# Editing a nanobody against a DUF4352 protein

How can a binder cover exposed aromatic and aliphatic side chains while accommodating the glutamates and polar backbone beside them? That was the problem posed by this site on a DUF4352 domain-containing protein from a Geodermatophilaceae bacterium. Nothing was measured experimentally: all structures and binding effects were computational predictions.

Target sequence: MPEPSERGRLGDWLEHAGVFVAVRVLWVRDPADDLFAAEGIGVPAGHRSLVVASELTNVAEEDFLAPADRGLVLVDSDGDRHGRATATLTAHPRFRHGPVGSGESVSGHTYFVVPRTATLRQVEWTVAGSDDEPVLTWLL

Starting nanobody: QVQLVESGGGLVQPRGSLRLSCAASGFTDPPFVMSWYRQAPGKEREMVSTIFLRSGITNYSDSVKGRFTISRDNAKNTVYLHMNSLKPEDTAVYYCNAKSPNLNPWGQGTQVTVSS

The predicted pose of the binder on its target:
């Protein structure tokens, strides 16, 4: 069974013991098409946009070097996995560039574009390239 | 009122031992991580040890691995740092930090001095 520290609901801090970070997904805006439209950003036909707000706290000694939201993925009811989209929303800025130092916390927004018909089940946070590491999961 | 209170610091000879305590009180939402940091004069504050309070998993800086042990007593809302094989370079003010959903408080620090 997954550890209770690795699964939760929006707002929960979840613990990734493989890389010693804690991650929290605060909220998901679904759809976010009005926010994209306000910035003049088109959403492809048959799709909708989302914004996910999240935080990462690094509790390791070493810097966390990857982008803090690189591991964020949306999973739909068909099991399809949706990665981050590139956009710029002034009122909902992305994570800053650069490493996250020991004891430092960062927050930011992550954007997604998914098929309009997709029903999202969960947000996941993963470490790229490692099948042996925990997957943090927030049920929607 | 949220409070972290460190204790257990003092003067100790090299290769000696000390146990630091950090008692947490006043949290509405419990912390999910507690940590020990230290700061020597003229240096930046550095991580010593961290414990995830839900899982109990621990992490240590390379400089203290094998010599220091972090532990928790959830019934007392207290974390400990057991310091063994102390060296002069361990001389610092040791700070407790807790992270909770809305607050990230620090204790006031406890001095550890390791002298020849």
């Amino acid at each position: 069974m997954p550890e209770p520290s690795e699964r939760g609901r929006l707002g929960d801090w979840l613990e990734h013991a493989g890389v010693f970070v804690a991650v929290r997904v605060l909220w998901v805006r679904d759809p976010a098409d009005d926010l994209f439209a306000a910035e003049g950003i088109g959403v492809p036909a048959g799709h909708r946009s989302l914004v996910v707000a999240s935080e990462l706290t690094n509790v390791a000694e070493e810097d966390f070097l990857a982008p803090a939201d690189r591991g964020l993925v949306l999973v739909d009811s068909d099991g399809d996995r949706h990665g981050r989209a590139t956009a710029t929303l002034t009122a909902h800025p992305r994570f800053r560039h650069g490493p996250v130092g020991s004891g430092e916390s960062v927050s930011g927004h992550t954007y997604f574009v998914v098929p309009r018909t997709a029903t999202l089940r969960q947000v996941e946070w993963t470490v790229a390239g490692s099948d042996d590491e925990p997957v943090l999961t927030w049920l929607l | 009122q949220v409070q972290l209170v460190e204790s257990g610091g003092g003067l100790v000879q090299p290769r000696g031992s000390l146990r630091l305590s950090c008692a947490a009180s006043g949290f509405t939402d419990p912390p999910f991580v507690m940590s020990w940091y230290r700061q020597a004069p003229g240096k930046e504050r550095e991580m010593v040890s961290t414990i995830f309070l839900r899982s109990g998993i621990t992490n240590y800086s390379d400089s203290v691995k094998g010599r220091f042990t972090i532990s928790r007593d959830n019934a007392k809302n207290t974390v400990y740092l057991h310091m063994n094989s102390l060296k002069p370079e361990d001389t610092a003010v040791y700070y407790c930090n807790a992270k909770s959903p809305n607050l990230n408080p620090w204790g006031q620090g406890t001095q550890v001095t390791v002298s020849s």

Numbering is sequential along each chain and follows no antibody scheme. The nanobody initially rested its CDR1 and CDR2 loops against the target's Trp13, Glu15, Phe20 and Val59, while CDR3 reached toward the target's Gly103. Every edit was made in the binder, and each mutant was compared with the parent, meaning the best design up to that point.

## 1. V33L and L53H

The V33L, L53H mutant ranked far lower than the parent. No reliable binding pose emerged. In the parent, Val33 of CDR1 lay against the target's Val59, while Leu53 of CDR2 only grazed its Glu15. The larger leucine at 33 may have crowded a close fit.

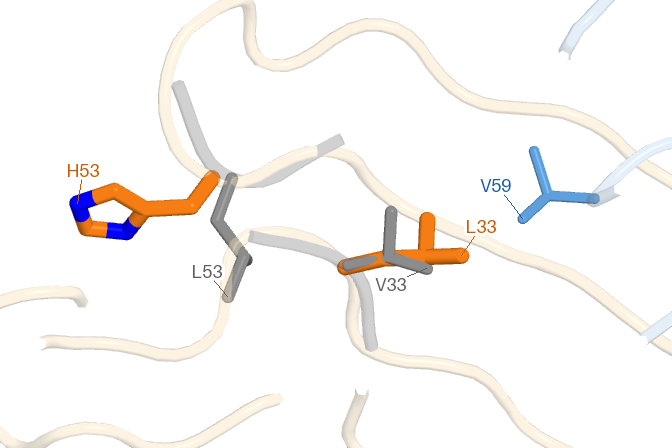
V33L and L53H overlaid on the parent's pose near the target's Val59, with old side chains gray, new ones orange and target residues blue. Each close-up shows one of several predicted models, with close polar atoms joined by dashes; the text counts only contacts that most of the models share.

## 2. L53H and R54L

With L53H and R54L, the nanobody was expected to be a stronger binder, and it became the parent. His53 remained peripheral. Leu54 gave up arginine's hydrogen bonds to the backbone of the target's Pro4 and Trp13, but kept the packing on Ser5 and Glu15 and the backbone hydrogen bond to Glu15.

The pose shifted: the binder's Phe32 gained the target's Thr57 and Val59, while its framework Met47 left the interface. Better nonpolar packing may have outweighed the lost bonds. The tolerance of His53 here also cast suspicion on V33L in the previous mutant.

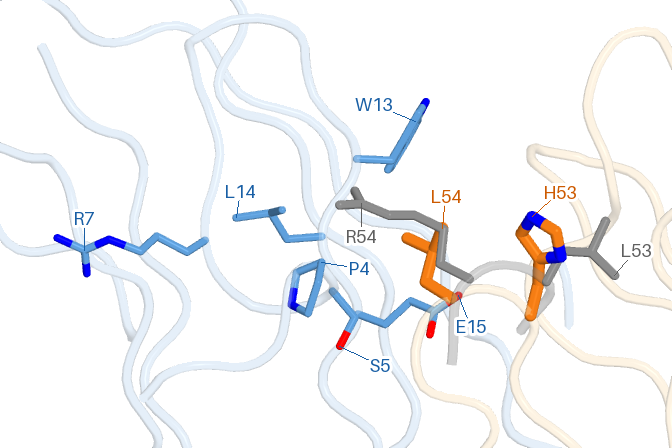
R54L and L53H beside the target's Pro4, Ser5, Trp13 and Glu15.

## 3. T50M and F52L

Combining T50M and F52L in CDR2 gave a lower rank. Met50 reached the target's Phe20, which threonine had only brushed. However, Phe52 had spanned the target's Glu15, Ala17, Phe20 and Val59, and leucine retained only Ala17 and Phe20. A broad, flat ring probably suited this surface better.

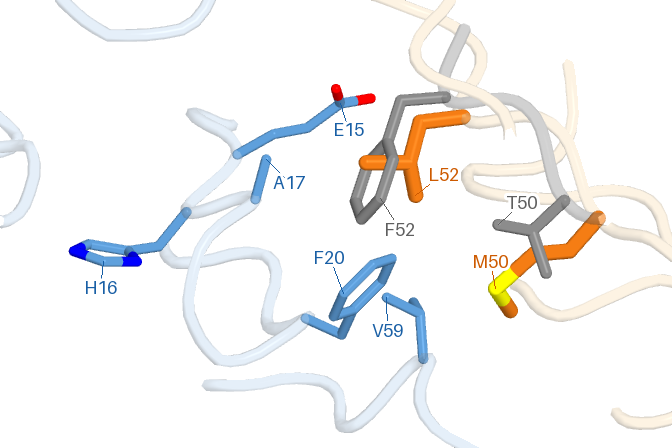
F52L and T50M among the target's Glu15, Ala17, Phe20 and Val59.

## 4. F32V and L54V

F32V with L54V was expected to be a much weaker binder. The model found no dependable pose. Phe32 had covered the target's Trp13, Ala22, Thr57 and Val59, and Leu54 its Ser5 and Glu15. Shortening both side chains plausibly removed too much packing surface.

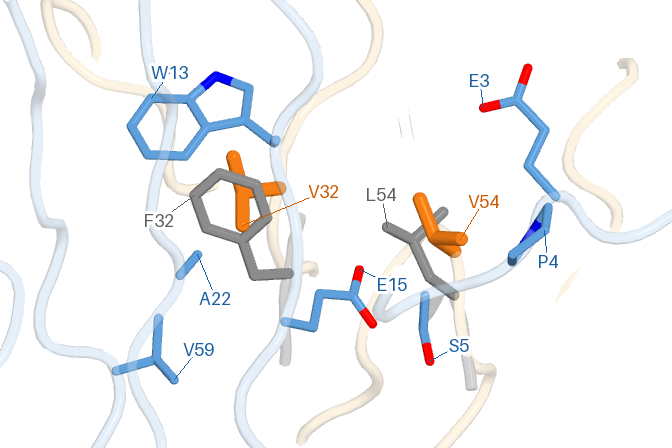
L54V and F32V near the target's Ser5, Trp13, Glu15, Ala22 and Val59.

## 5. F52L and S100N

The rank fell sharply for F52L with S100N. This mutant could not be placed with confidence. Ser100 in CDR3 had been only marginally close to the target's Thr57 and Gly103. Leu52 had allowed a pose alongside Met50, so the lost ring may not have been the whole explanation.

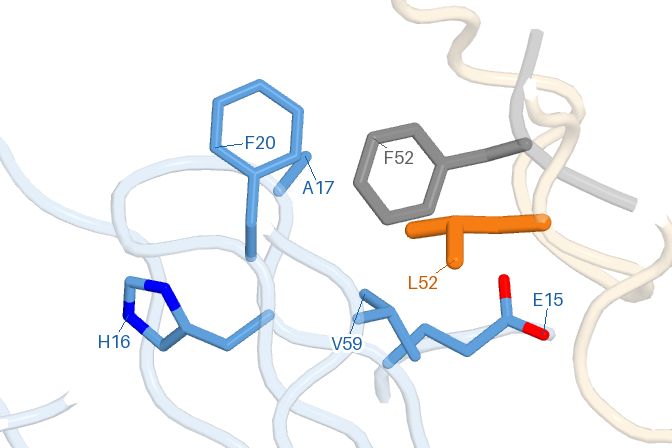
F52L facing the target's Glu15, Ala17, Phe20 and Val59.

## 6. F52S and N104R

F52S paired with N104R ranked far below the parent. Its binding mode was unresolved. Serine could offer little of Phe52's nonpolar surface, while arginine added bulk and charge where CDR3's Asn104 had skimmed the target's Ser102 and Gly103. Either change could have contributed.

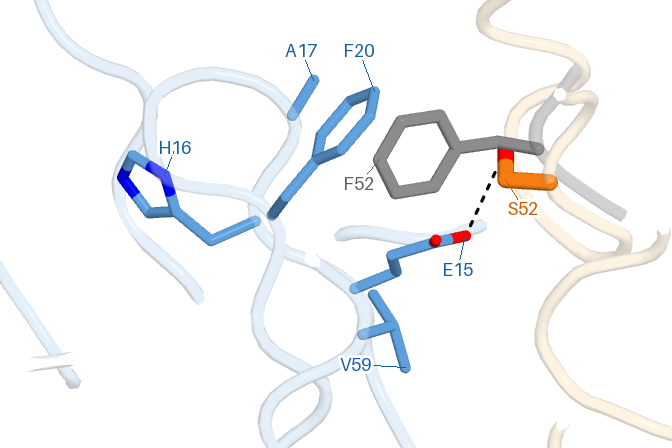
F52S with the target's Glu15, Ala17, Phe20 and Val59.

## 7. F52H and N102Q

A weaker binder was expected from F52H and N102Q. His52 hydrogen-bonded to the target's Glu15 and still touched Phe20, but lost Ala17 and Val59. In CDR3, Asn102 had paired backbone to backbone with the target's Gly103, and both hydrogen-bonded to and packed against its Ser105. The longer Gln102 held no lasting contact. The new polar bonds apparently could not repay these losses.

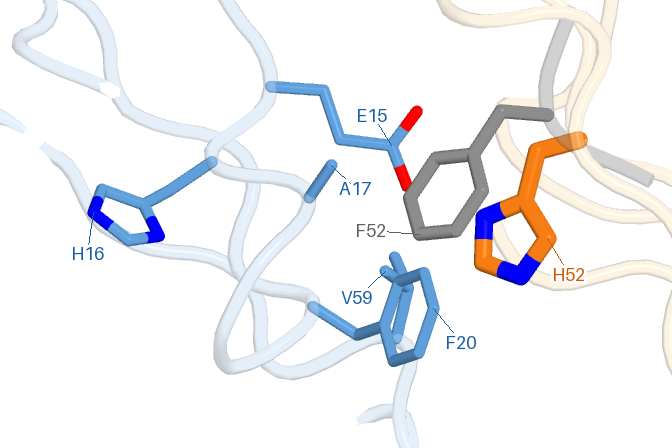
F52H beside the target's Glu15, Ala17, Phe20 and Val59.

## 8. S55G and I57L

S55G and I57L together ranked much lower. Ser55 had made a backbone hydrogen bond to the target's Glu15, which glycine did not maintain. Leu57 met the target's Ala17 just as isoleucine had. Since glycine has the same backbone groups, its flexibility may have loosened this CDR2 turn.

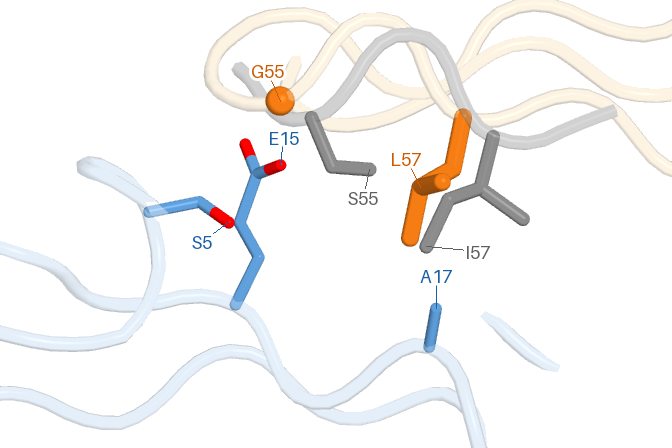
S55G and I57L near the target's Ser5, Glu15 and Ala17.

## 9. T50Y and N59Q

The mutant carrying T50Y and N59Q ranked higher, and both edits were carried forward. Tyr50 packed against the target's Phe20, previously at the edge of threonine's reach. Gln59 made no persistent contact, where asparagine had grazed that same ring. The added aromatic packing was the likelier source of the gain, although it was not tested alone.

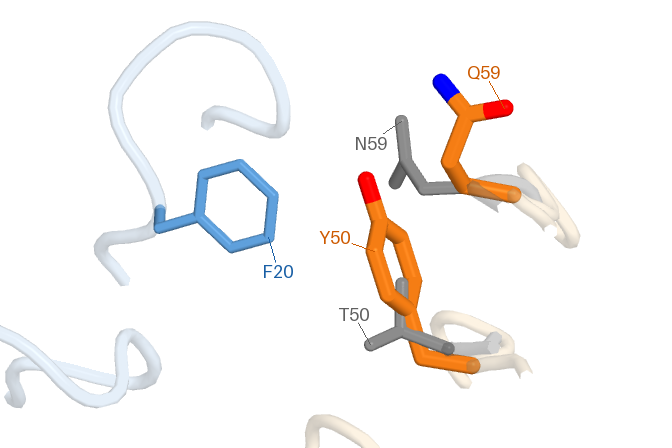
T50Y and N59Q next to the target's Phe20.

## 10. N102Q and L103A

N102Q with L103A was expected to be a far weaker binder. The binder's Asn102 and Leu103 had both formed backbone hydrogen bonds with the target's Gly103, and neither replacement stayed in contact. The binder's Lys99 also lost its salt bridge to the target's Glu61. Its Asn104 picked up a bond to Gly103, but that seemed a poor substitute for the original loop arrangement.

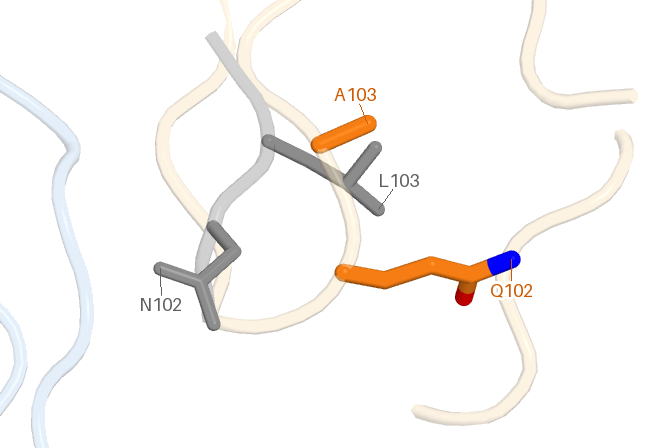
N102Q and L103A, with the parent overlaid on the new pose and no target residue near enough to draw.

## 11. I57L and N102K

Introducing I57L and N102K lowered the rank greatly. No convincing complex was predicted. Leu57 had earlier preserved the contact with the target's Ala17, so suspicion fell more on Lys102, whose long, charged side chain was unlikely to reproduce asparagine's short-range bonding at the target's Ser105.

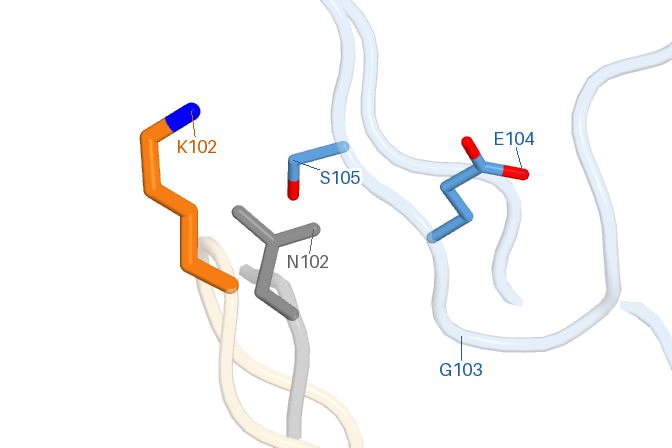
N102K by the target's Gly103, Glu104 and Ser105.

## 12. Q59N and P101V

Q59N and P101V yielded what was expected to be a stronger binder, which took over as parent. The restored Asn59 stayed clear of the target, as glutamine had. Val101 in CDR3 lay against the target's Trp13, as proline had. The contacts did not explain the gain, though removing proline's backbone constraint may have helped the loop settle.

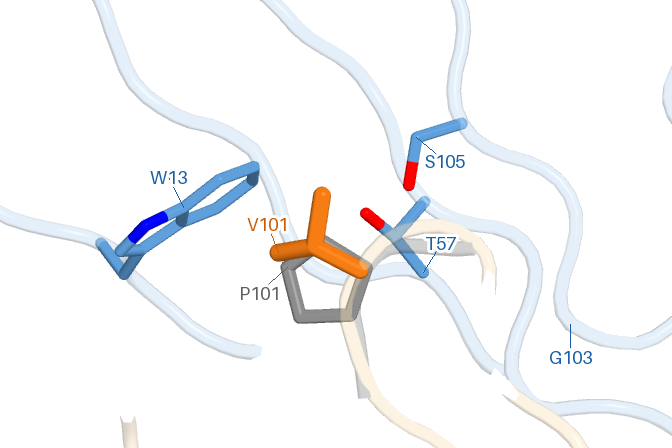
P101V among the target's Trp13, Thr57, Gly103 and Ser105.

## 13. Y50Q and L103G

The Y50Q, L103G mutant ranked far lower. Gln50 lost tyrosine's packing on the target's Phe20, and glycine at 103 lost leucine's backbone bond to the target's Gly103. The binder's Val33 also left the target's Val59. That residue 103 bonded through its backbone did not make its side chain dispensable, perhaps because leucine helped shape the loop.

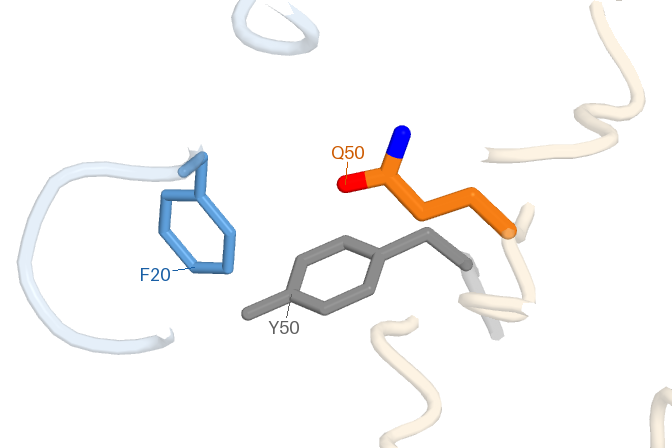
Y50Q beside the target's Phe20.

## 14. N102K and L103S

A much weaker binder was expected with N102K and L103S. The prediction gave no trustworthy pose. Both edits replaced CDR3 residues that had hydrogen-bonded to the target's Gly103, again suggesting that this pairing depended on the local sequence.

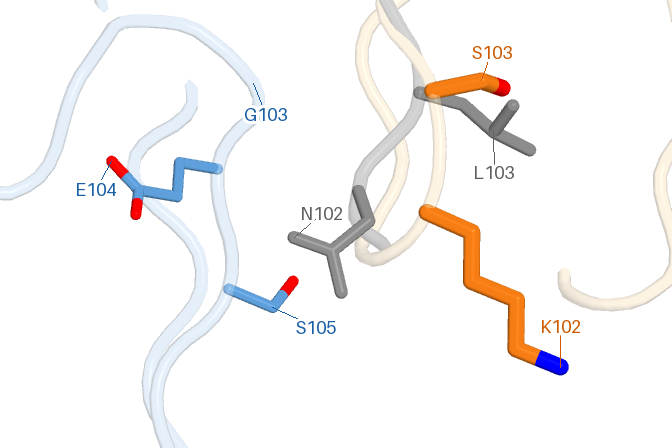
N102K and L103S overlaid on the parent's pose at the target's Gly103, Glu104 and Ser105.

## 15. L54P and N97E

L54P plus N97E dropped far down the ranking. The pose was again uncertain. Proline lacks a backbone NH and could have disrupted Leu54's bond to the target's Glu15. Glu97 introduced negative charge where asparagine had sat just within reach of the target's Glu61, possibly adding repulsion.

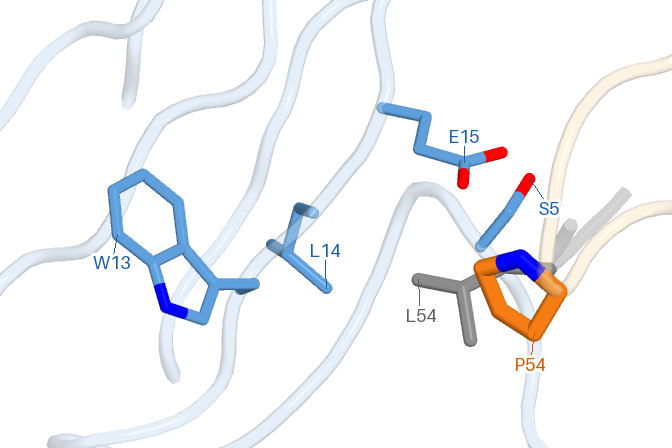
L54P overlaid on the parent's pose near the target's Ser5, Trp13 and Glu15.

## 16. V101R and N102R

The double edit V101R and N102R ranked much lower. Arg101 kept valine's contact with the target's Trp13 and formed a salt bridge with Glu55, but also approached the target's positively charged Arg24. Arg102 retained only a backbone bond to the target's Ser105. Repulsion and the loss of asparagine's other bonds probably outweighed the salt bridge.

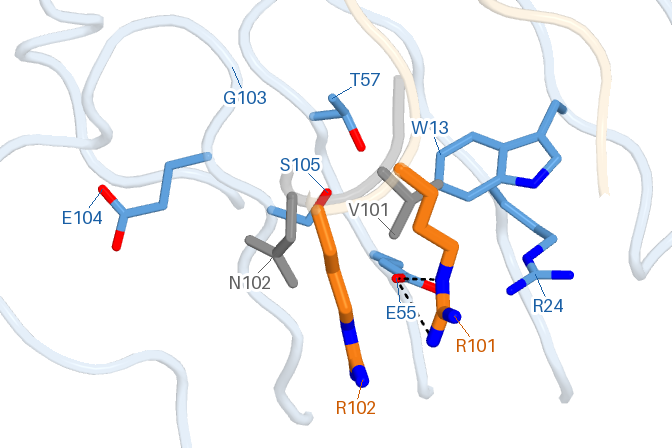
V101R and N102R near the target's Trp13, Arg24, Glu55, Gly103 and Ser105.

## 17. L54I and L103F

With L54I and L103F, a weaker binder was expected. Ile54 reproduced leucine's contacts with the target's Ser5 and Glu15. Phe103, however, only grazed the target's Gly103, and both it and Asn102 lost their backbone bonds there. The bulkier ring may have displaced CDR3.

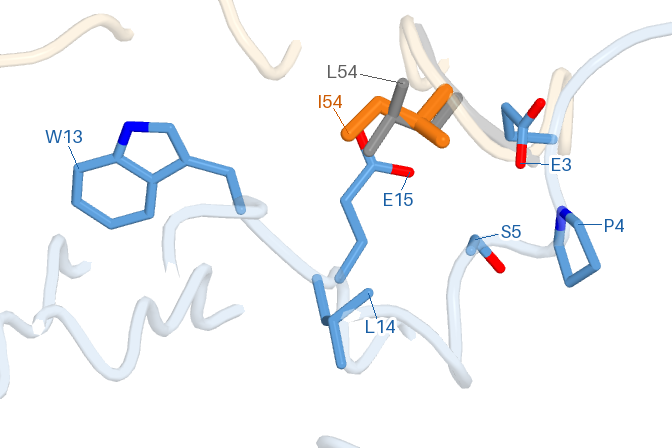
L54I alongside the target's Ser5, Trp13 and Glu15.

## What the target wants from a binder

Mutant 12 was the best overall. It carried T50Y, L53H, R54L and P101V, ranked far above the starting nanobody and had a confidently predicted interface.

Final nanobody: QVQLVESGGGLVQPRGSLRLSCAASGFTDPPFVMSWYRQAPGKEREMVSYIFHLSGITNYSDSVKGRFTISRDNAKNTVYLHMNSLKPEDTAVYYCNAKSVNLNPWGQGTQVTVSS

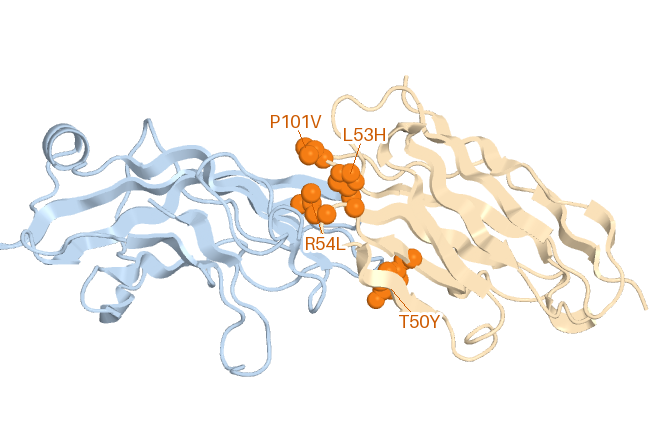
The final complex, with the target pale blue, the binder pale orange and side chains changed from the start as orange spheres.

The predictions favored aromatic binder residues over the target's nonpolar patches: Phe32 across Trp13 and Val59, Tyr50 against Phe20, and Phe52 spanning Glu15, Ala17, Phe20 and Val59. Compact valines suited binder positions 33 and 101. Around the target's Glu15, the favored binder residues were Leu54 and Ser55, both bonding through their backbones. In CDR3, Asn102 and Leu103 held the pairing with the target's Gly103, while Lys99 supplied a positive charge for its Glu61.

Because edits came in pairs, individual effects remained inferences. Still, the predictions argued against shrinking the aromatic residues, putting proline at 54 or glycine at 55, lengthening residue 102, or replacing Leu103. A new hydrogen bond or salt bridge did not rescue mutants that gave up established packing or backbone pairing.